# Editing a nanobody against TFB5

The target was general transcription and DNA repair factor IIH subunit TFB5, from Heterotrichida.

Target sequence: MVKKSEGIFICCDEPIKQYLRYLDQNHKFIIRDLGEGQLFIRQDAIKSVKEWVEEYLDQQTFRKPESANNFTN

Starting nanobody, numbered sequentially along the chain: QVQLVQSGGGLVQAGGSLRLSCAASVRISSLLNMGWYRQAPGKQRELVADIFIGGLIIYADSGKGRFTISRDNAKNTVYLQMNRLKPEDTAVYYCHARLRGYSPERAWGQGTQVTVSS

Predicted structure:
Amino acid sequence: MVKKSEGIFICCDEPIKQYLRYLDQNHKFIIRDLGEGQLFIRQDAIKSVKEWVEEYLDQQTFRKPESANNFTN
Amino acid sequence: QVQLVQSGGGLVQAGGSLRLSCAASVRISSLLNMGWYRQAPGKQRELVADIFIGGLIIYADSGKGRFTISRDNAKNTVYLQMNRLKPEDTAVYYCHARLRGYSPERAWGQGTQVTVSS
């Protein structure tokens, strides 16, 4: 029998997993949810997942407009 | 310029364990990702494991369940724990990192030989 790789294992914390599950609704990249912050995804999706996580984290840390709203300057 | 210094590796019998280390010249928080590739003679370099920003961890299927990647941010070091080693794990293992920002430039460690005898 020929062994073949069908995907990539991902471990992440729960907020990132919830975000990826949200994206999966449209992009259909999760093959199996393995529980405990683990996912098995299509190998061709790994670049997209990395980009989506980077964007997510950048959004969480960017506060320039919010800082302006906190003060009248 | 990111510099990666590897340690660990060597000769081990099948079923054994090794731990690889890779220290970065910058804080790990400055990196987009840091991880491990390997290359056996006559084959292309392949992903083994990768830690990405936000704590996202990626494992190739070939080592899943046997290999564990971890990091120590205080030491700017990532580790690859390799258990239940097989002869097919014999390869040169390369630490790999990418800096955060616009540049796609990659940093590679010097490589360390892992040899698993049957």

All structures and effects on binding here were computed rather than measured, with each verdict reflecting how a structure prediction model judged the interface.

## 1. I57Q

The binder's Ile57, in CDR2, made a backbone-to-backbone hydrogen bond with target Cys11. With glutamine in its place, the design ranked about the same as the starting nanobody, which remained the running best. The pose shifted, and Gln57 kept the bond while also resting against Cys11. A bond between backbones needs no particular side chain, which probably explains the tolerance.

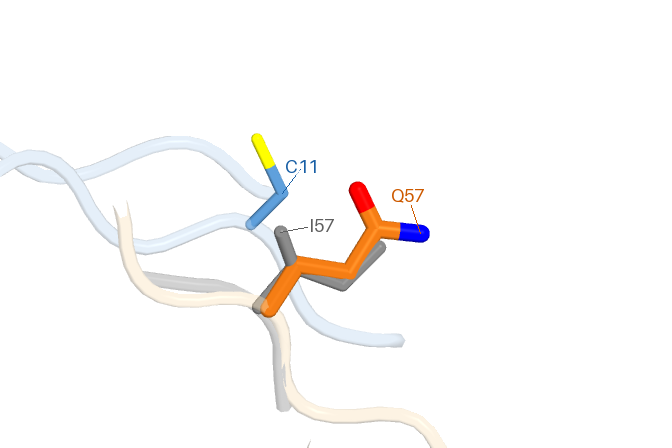
I57Q beside target Cys11, with the old side chain in gray, the new one in orange and target residues in blue. Only one of the repeated predictions is pictured each time, with dashes for its possible hydrogen bonds; the discussion ignores those that don't recur across predictions.

## 2. I58R

Next along CDR2, Ile58 lay against target Ile8, Ile46 and Lys50. Changing it to arginine was predicted to impair binding severely, and the edit was dropped. The variant could not be placed reliably on the target, so its contacts are unknown. A positive charge would plausibly be unwelcome between two hydrophobic residues and a lysine.

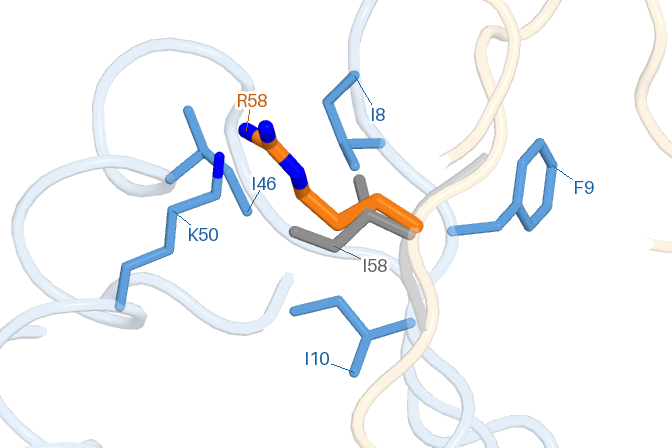
I58R laid onto the earlier design's pose, with target Ile8, Phe9, Ile10, Ile46 and Lys50.

## 3. Y59H

Histidine replaced CDR2's Tyr59, which touched target Cys11 and formed a backbone hydrogen bond with target Phe9. Predicted binding was essentially unchanged, so tyrosine stayed. His59 kept only the backbone bond. In a shifted pose, binder Asn33 and Tyr37 gained hydrogen bonds to target Glu54 and Lys50, while binder Ile53 lost its contacts. Such gains and losses may have cancelled.

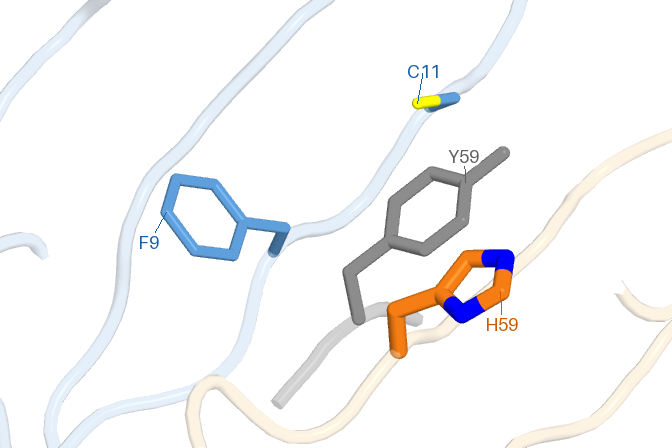
Y59H with target Phe9 and Cys11.

## 4. L32F

In CDR1, Leu32 leaned on Glu54 in a target helix. The phenylalanine design ranked lower and was set aside. Phe32 still touched Glu54, but the pose moved: binder Leu56 reached target Val53, and binder Ile53 came away from target Glu54 and Leu57. The larger ring may have disturbed how the loops sat on the helix.

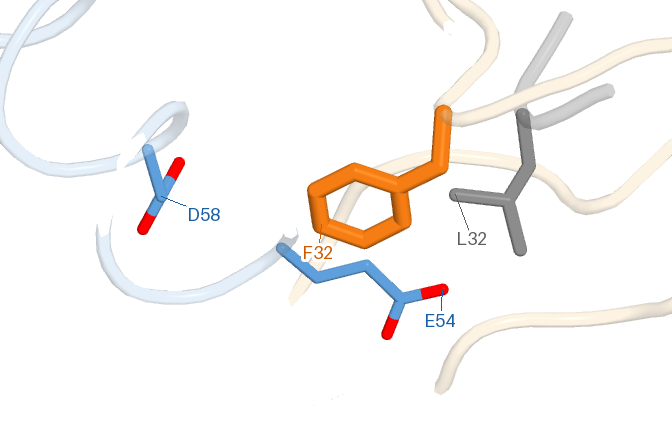
L32F with target Glu54 and Asp58.

## 5. F52W

Phe52 in CDR2 covered Lys50, Val53 and Glu54 on that same target helix. Enlarging it to tryptophan brought a predicted loss, leaving the running best unchanged. Trp52 touched only Lys50, suggesting that the double ring could not settle where the single ring had.

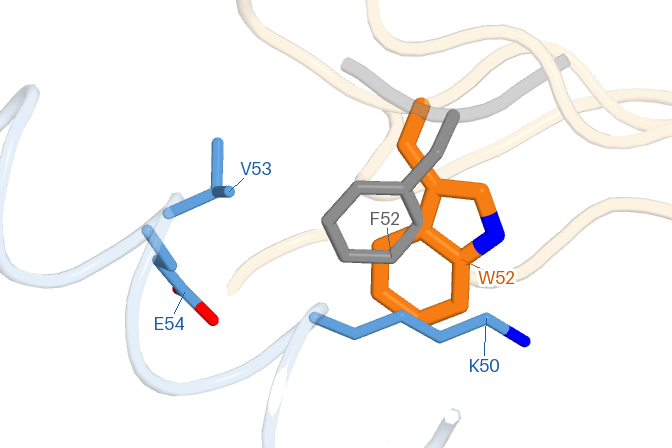
F52W with target Lys50, Val53 and Glu54.

## 6. I58L

Binder Ile58, nestled against target Ile8, Ile46 and Lys50, was changed to its isomer leucine. This edit was predicted to improve binding and entered the running best. Leu58 touched just Ile8 and Lys50, and binder Arg100 lost its salt bridge to target Asp58. The contacts do not explain the gain, though leucine's different branching may have fitted more comfortably.

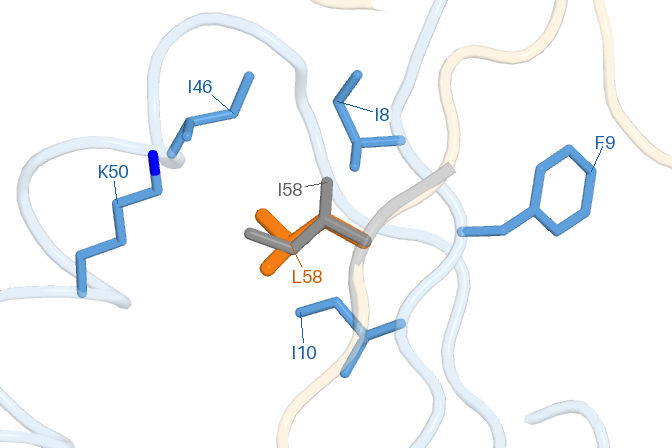
I58L with target Ile8, Phe9, Ile10, Ile46 and Lys50.

## 7. D50Q

Asp50 in CDR2, which formed a salt bridge with target Lys50, became a neutral glutamine. The design ranked level with the running best and was not kept. Gln50 hydrogen-bonded to the lysine, while binder Leu32 gained contacts on the helix and binder Phe52 and Ile53 lost some. A neutral polar partner could apparently stand in for the charge.

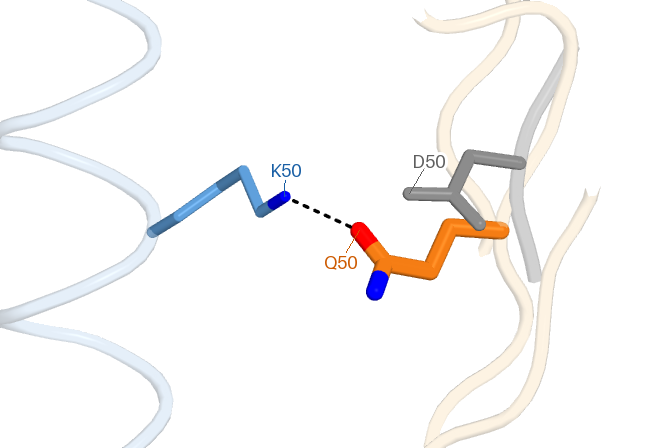
D50Q with target Lys50.

## 8. F52Y

This edit added a hydroxyl to binder Phe52, the ring lying across target Lys50, Val53 and Glu54. The result was a predicted gain, carried forward alongside I58L. Tyr52 hydrogen-bonded to Lys50 and Glu54 and pressed against Glu54 and Leu57. Among other changes, binder Asp61 gained a backbone bond to target Gly7, and binder Ile53 left the helix. Tyrosine probably suited this mixed surface by offering a ring to its nonpolar parts and a hydroxyl to its charges.

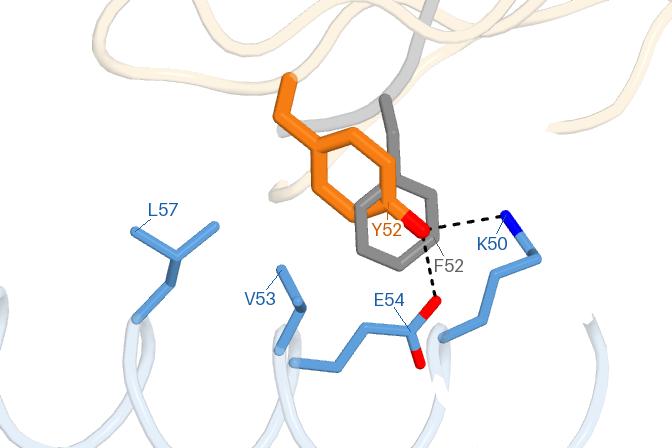
F52Y with target Lys50, Val53, Glu54 and Leu57.

## 9. Y59L

In the running best, binder Tyr59 held only its backbone bond to target Phe9. With leucine there, the design ranked higher, and Y59L joined I58L and F52Y. Leu59 made the same bond and nothing new, so the contacts leave the improvement unexplained.

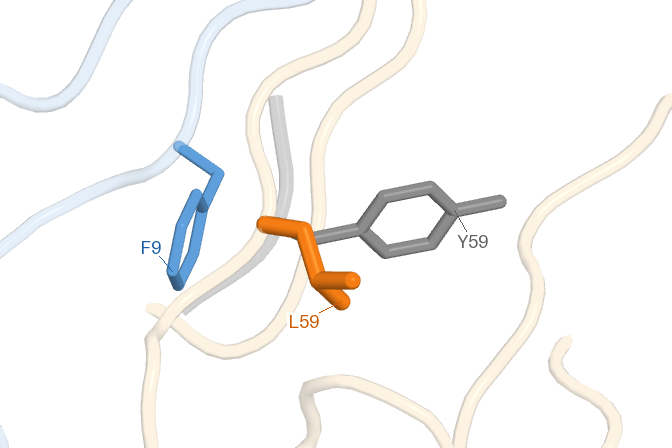
Y59L with target Phe9.

## 10. I57H

Histidine took the place of binder Ile57, the backbone partner of target Cys11. Neither gain nor loss was predicted, and isoleucine stayed. Like glutamine, His57 preserved the bond and added contact with Cys11, which again seemed to count for little.

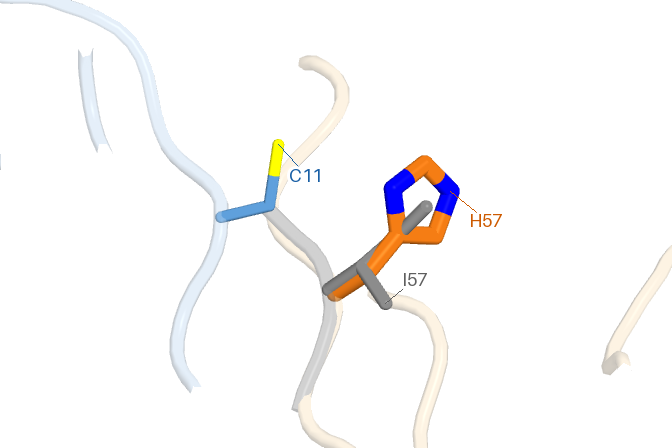
I57H with target Cys11.

## 11. Y52F

Binder Tyr52, which hydrogen-bonded to target Lys50 and Glu54 and touched Leu57, was returned to phenylalanine. The reversal was predicted to impair binding, so tyrosine was retained. Phe52 contacted target Lys50, Val53 and Leu57 but made neither hydrogen bond. Binder Asn33 and Tyr37 bonded to Glu54 and Lys50 instead, evidently without making up the difference. Together with design 8, this points to the hydroxyl as the useful feature.

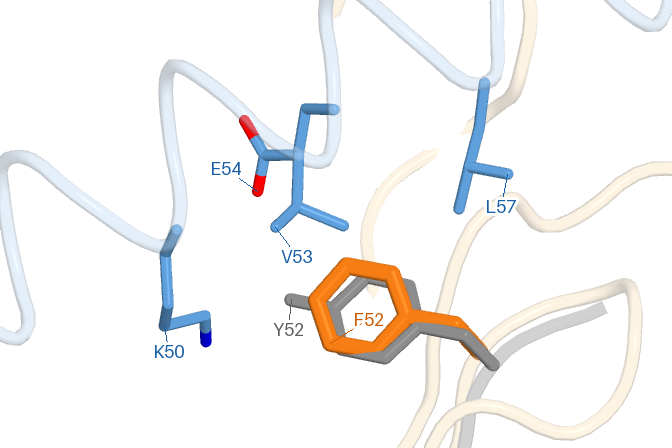
Y52F with target Lys50, Val53, Glu54 and Leu57.

## 12. Y102W

Tyr102 in CDR3 only grazed target Phe62. Swapping it for tryptophan left the ranking about where it was, and the edit was not adopted. Trp102 lay against target Asp58 and Gln59. Covering these polar residues with a large ring probably offered little reward.

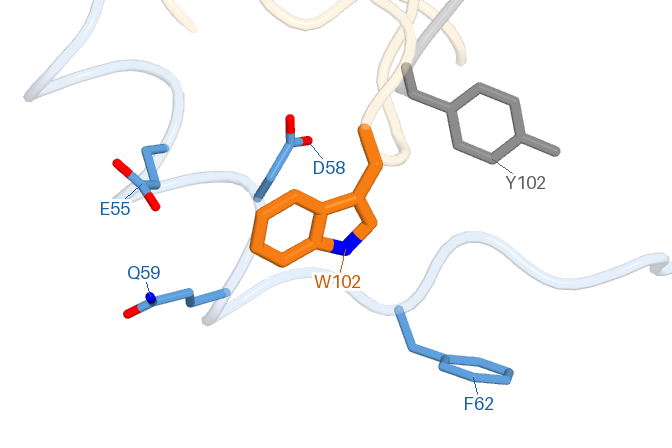
Y102W with target Glu55, Asp58, Gln59 and Phe62.

## 13. D50P

Proline replaced binder Asp50, the salt-bridge partner of target Lys50. A large predicted loss ruled the edit out. No dependable model of the complex emerged. Proline's side chain cannot pair with lysine, and its ring may also have distorted the strand leading into the CDR2 loop.

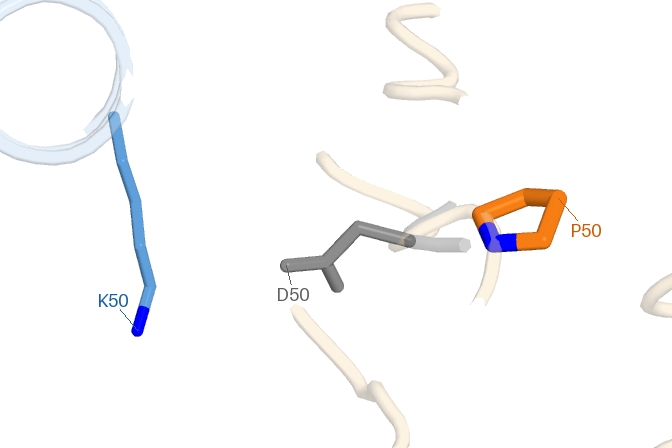
D50P with target Lys50.

## 14. R100S

Arg100 in CDR3, by now hydrogen-bonded to target Thr61, was shortened to serine. Predicted binding held steady, and the running best kept arginine. Ser100 made only glancing contact with target Asp58 and Thr61, suggesting that the lost bond had contributed little.

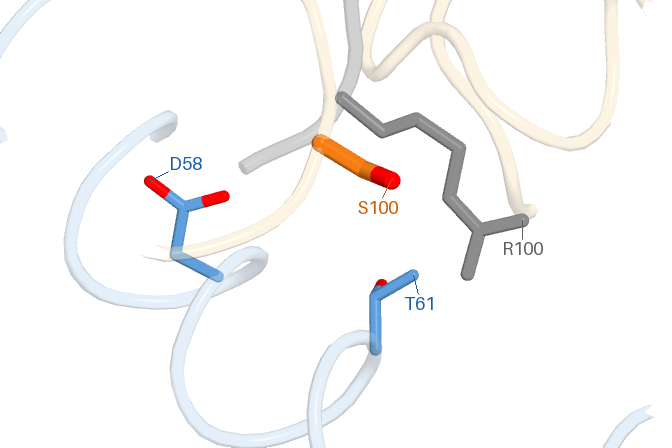
R100S with target Asp58 and Thr61.

## 15. I57L

Binder Ile57, still bonded through its backbone to target Cys11, became leucine. The design ranked on a par with the running best and was not carried forward. Leu57 kept the bond and touched Cys11, just as glutamine and histidine had. With polar and nonpolar replacements behaving alike, the backbone appeared to do the work here.

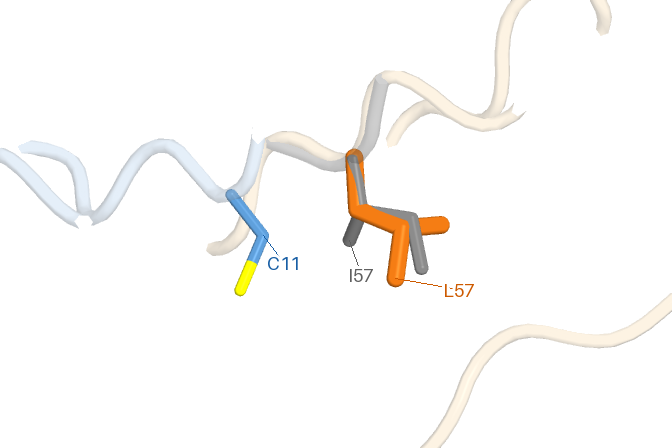
I57L with target Cys11.

## 16. D50W

Binder Asp50, paired by charge with target Lys50, was exchanged for tryptophan. This design ranked far lower and was discarded. Trp50 rested on the lysine without a salt bridge, and binder Tyr52 lost its hydrogen bonds to both Lys50 and Glu54, although new contacts formed elsewhere. The bulky ring probably disrupted its neighbor's polar interactions as well as removing the aspartate's.

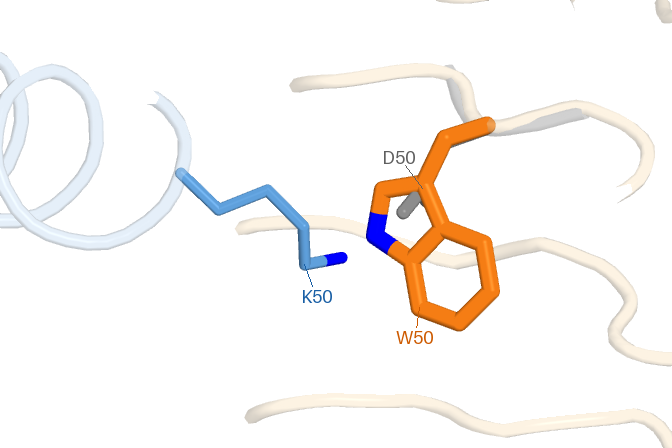
D50W with target Lys50.

## 17. L58F

Binder Leu58, now touching target Ile10 and Lys50, was enlarged to phenylalanine. There was no clear predicted change, so leucine remained. Phe58 reached target Ile8, Ile10, Ile46, Val49 and Lys50. This largely hydrophobic patch seemed to have room for a ring, but wider contact did not translate into a higher rank.

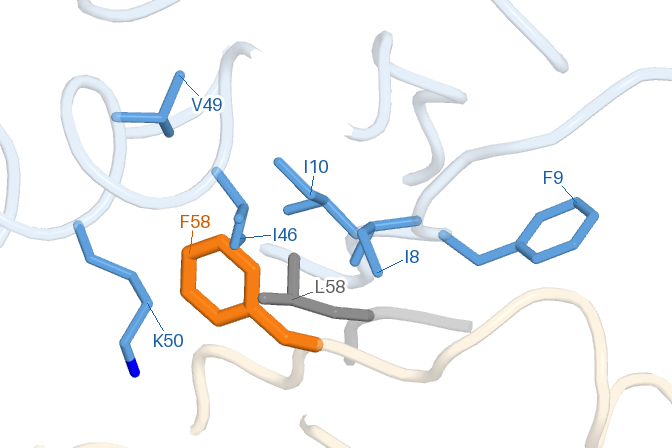
L58F with target Ile8, Phe9, Ile10, Ile46, Val49 and Lys50.

## 18. R98K

Arg98 in CDR3 lay along target Glu54 and formed salt bridges with it and Asp58. The lysine design ranked about the same and was not kept. Lys98 merely brushed Glu54, but binder Tyr102 gained packing and a backbone hydrogen bond with Asp58, and binder Leu56 met target Ile16. These contacts may have offset the lost bridges.

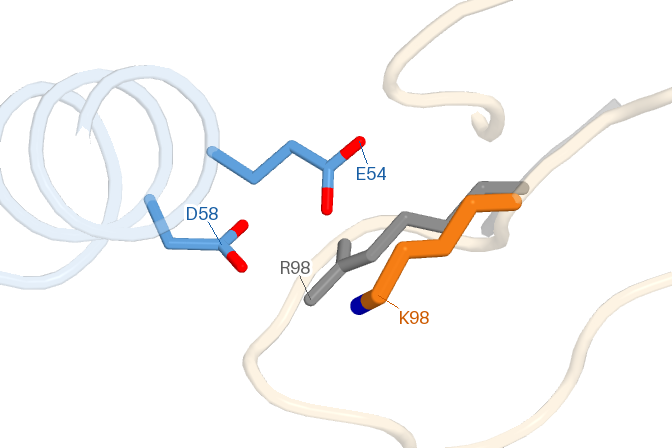
R98K with target Glu54 and Asp58.

## The final design and what the target favors

The overall best combined I58L, F52Y and Y59L, all in CDR2. It ranked far higher than the starting nanobody, and its interface was predicted with confidence.

Final sequence: QVQLVQSGGGLVQAGGSLRLSCAASVRISSLLNMGWYRQAPGKQRELVADIYIGGLILLADSGKGRFTISRDNAKNTVYLQMNRLKPEDTAVYYCHARLRGYSPERAWGQGTQVTVSS

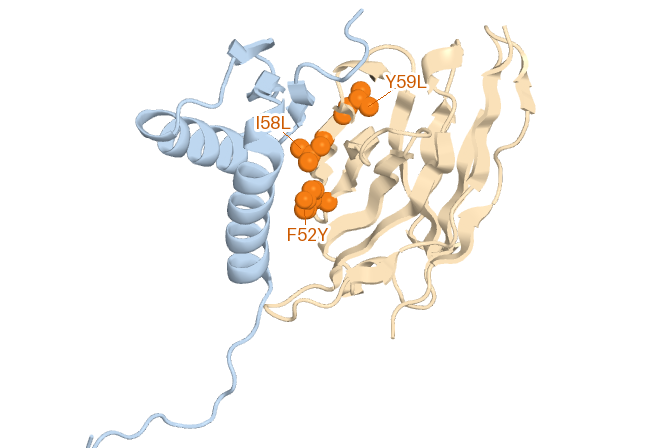
The final complex, with the target in pale blue, the binder in pale orange and the side chains changed by F52Y, I58L and Y59L as orange spheres.

In the predictions, CDR2 carried much of the interface, spanning a target helix and strand. Facing the helix residues Lys50, Glu54 and Leu57, binder position 52 favored tyrosine, a single ring able to hydrogen-bond, over phenylalanine or tryptophan. Binder position 50 favored a polar partner for target Lys50, either aspartate or glutamine, and position 32 did better with leucine than with phenylalanine.

Along the strand, binder positions 57 and 59 made backbone bonds to target Cys11 and Phe9. Position 57 accepted every side chain tried, while 59 preferred leucine to tyrosine. Between them, position 58 favored a hydrophobic residue, with leucine ahead of isoleucine and about level with phenylalanine. The CDR3 edits at 98, 100 and 102 made little difference.

The predictions argued most strongly against arginine at binder position 58 and proline or tryptophan at position 50. Overall, they favored side chains matched to the local shape and polarity, and extra contacts alone were no guarantee of a gain.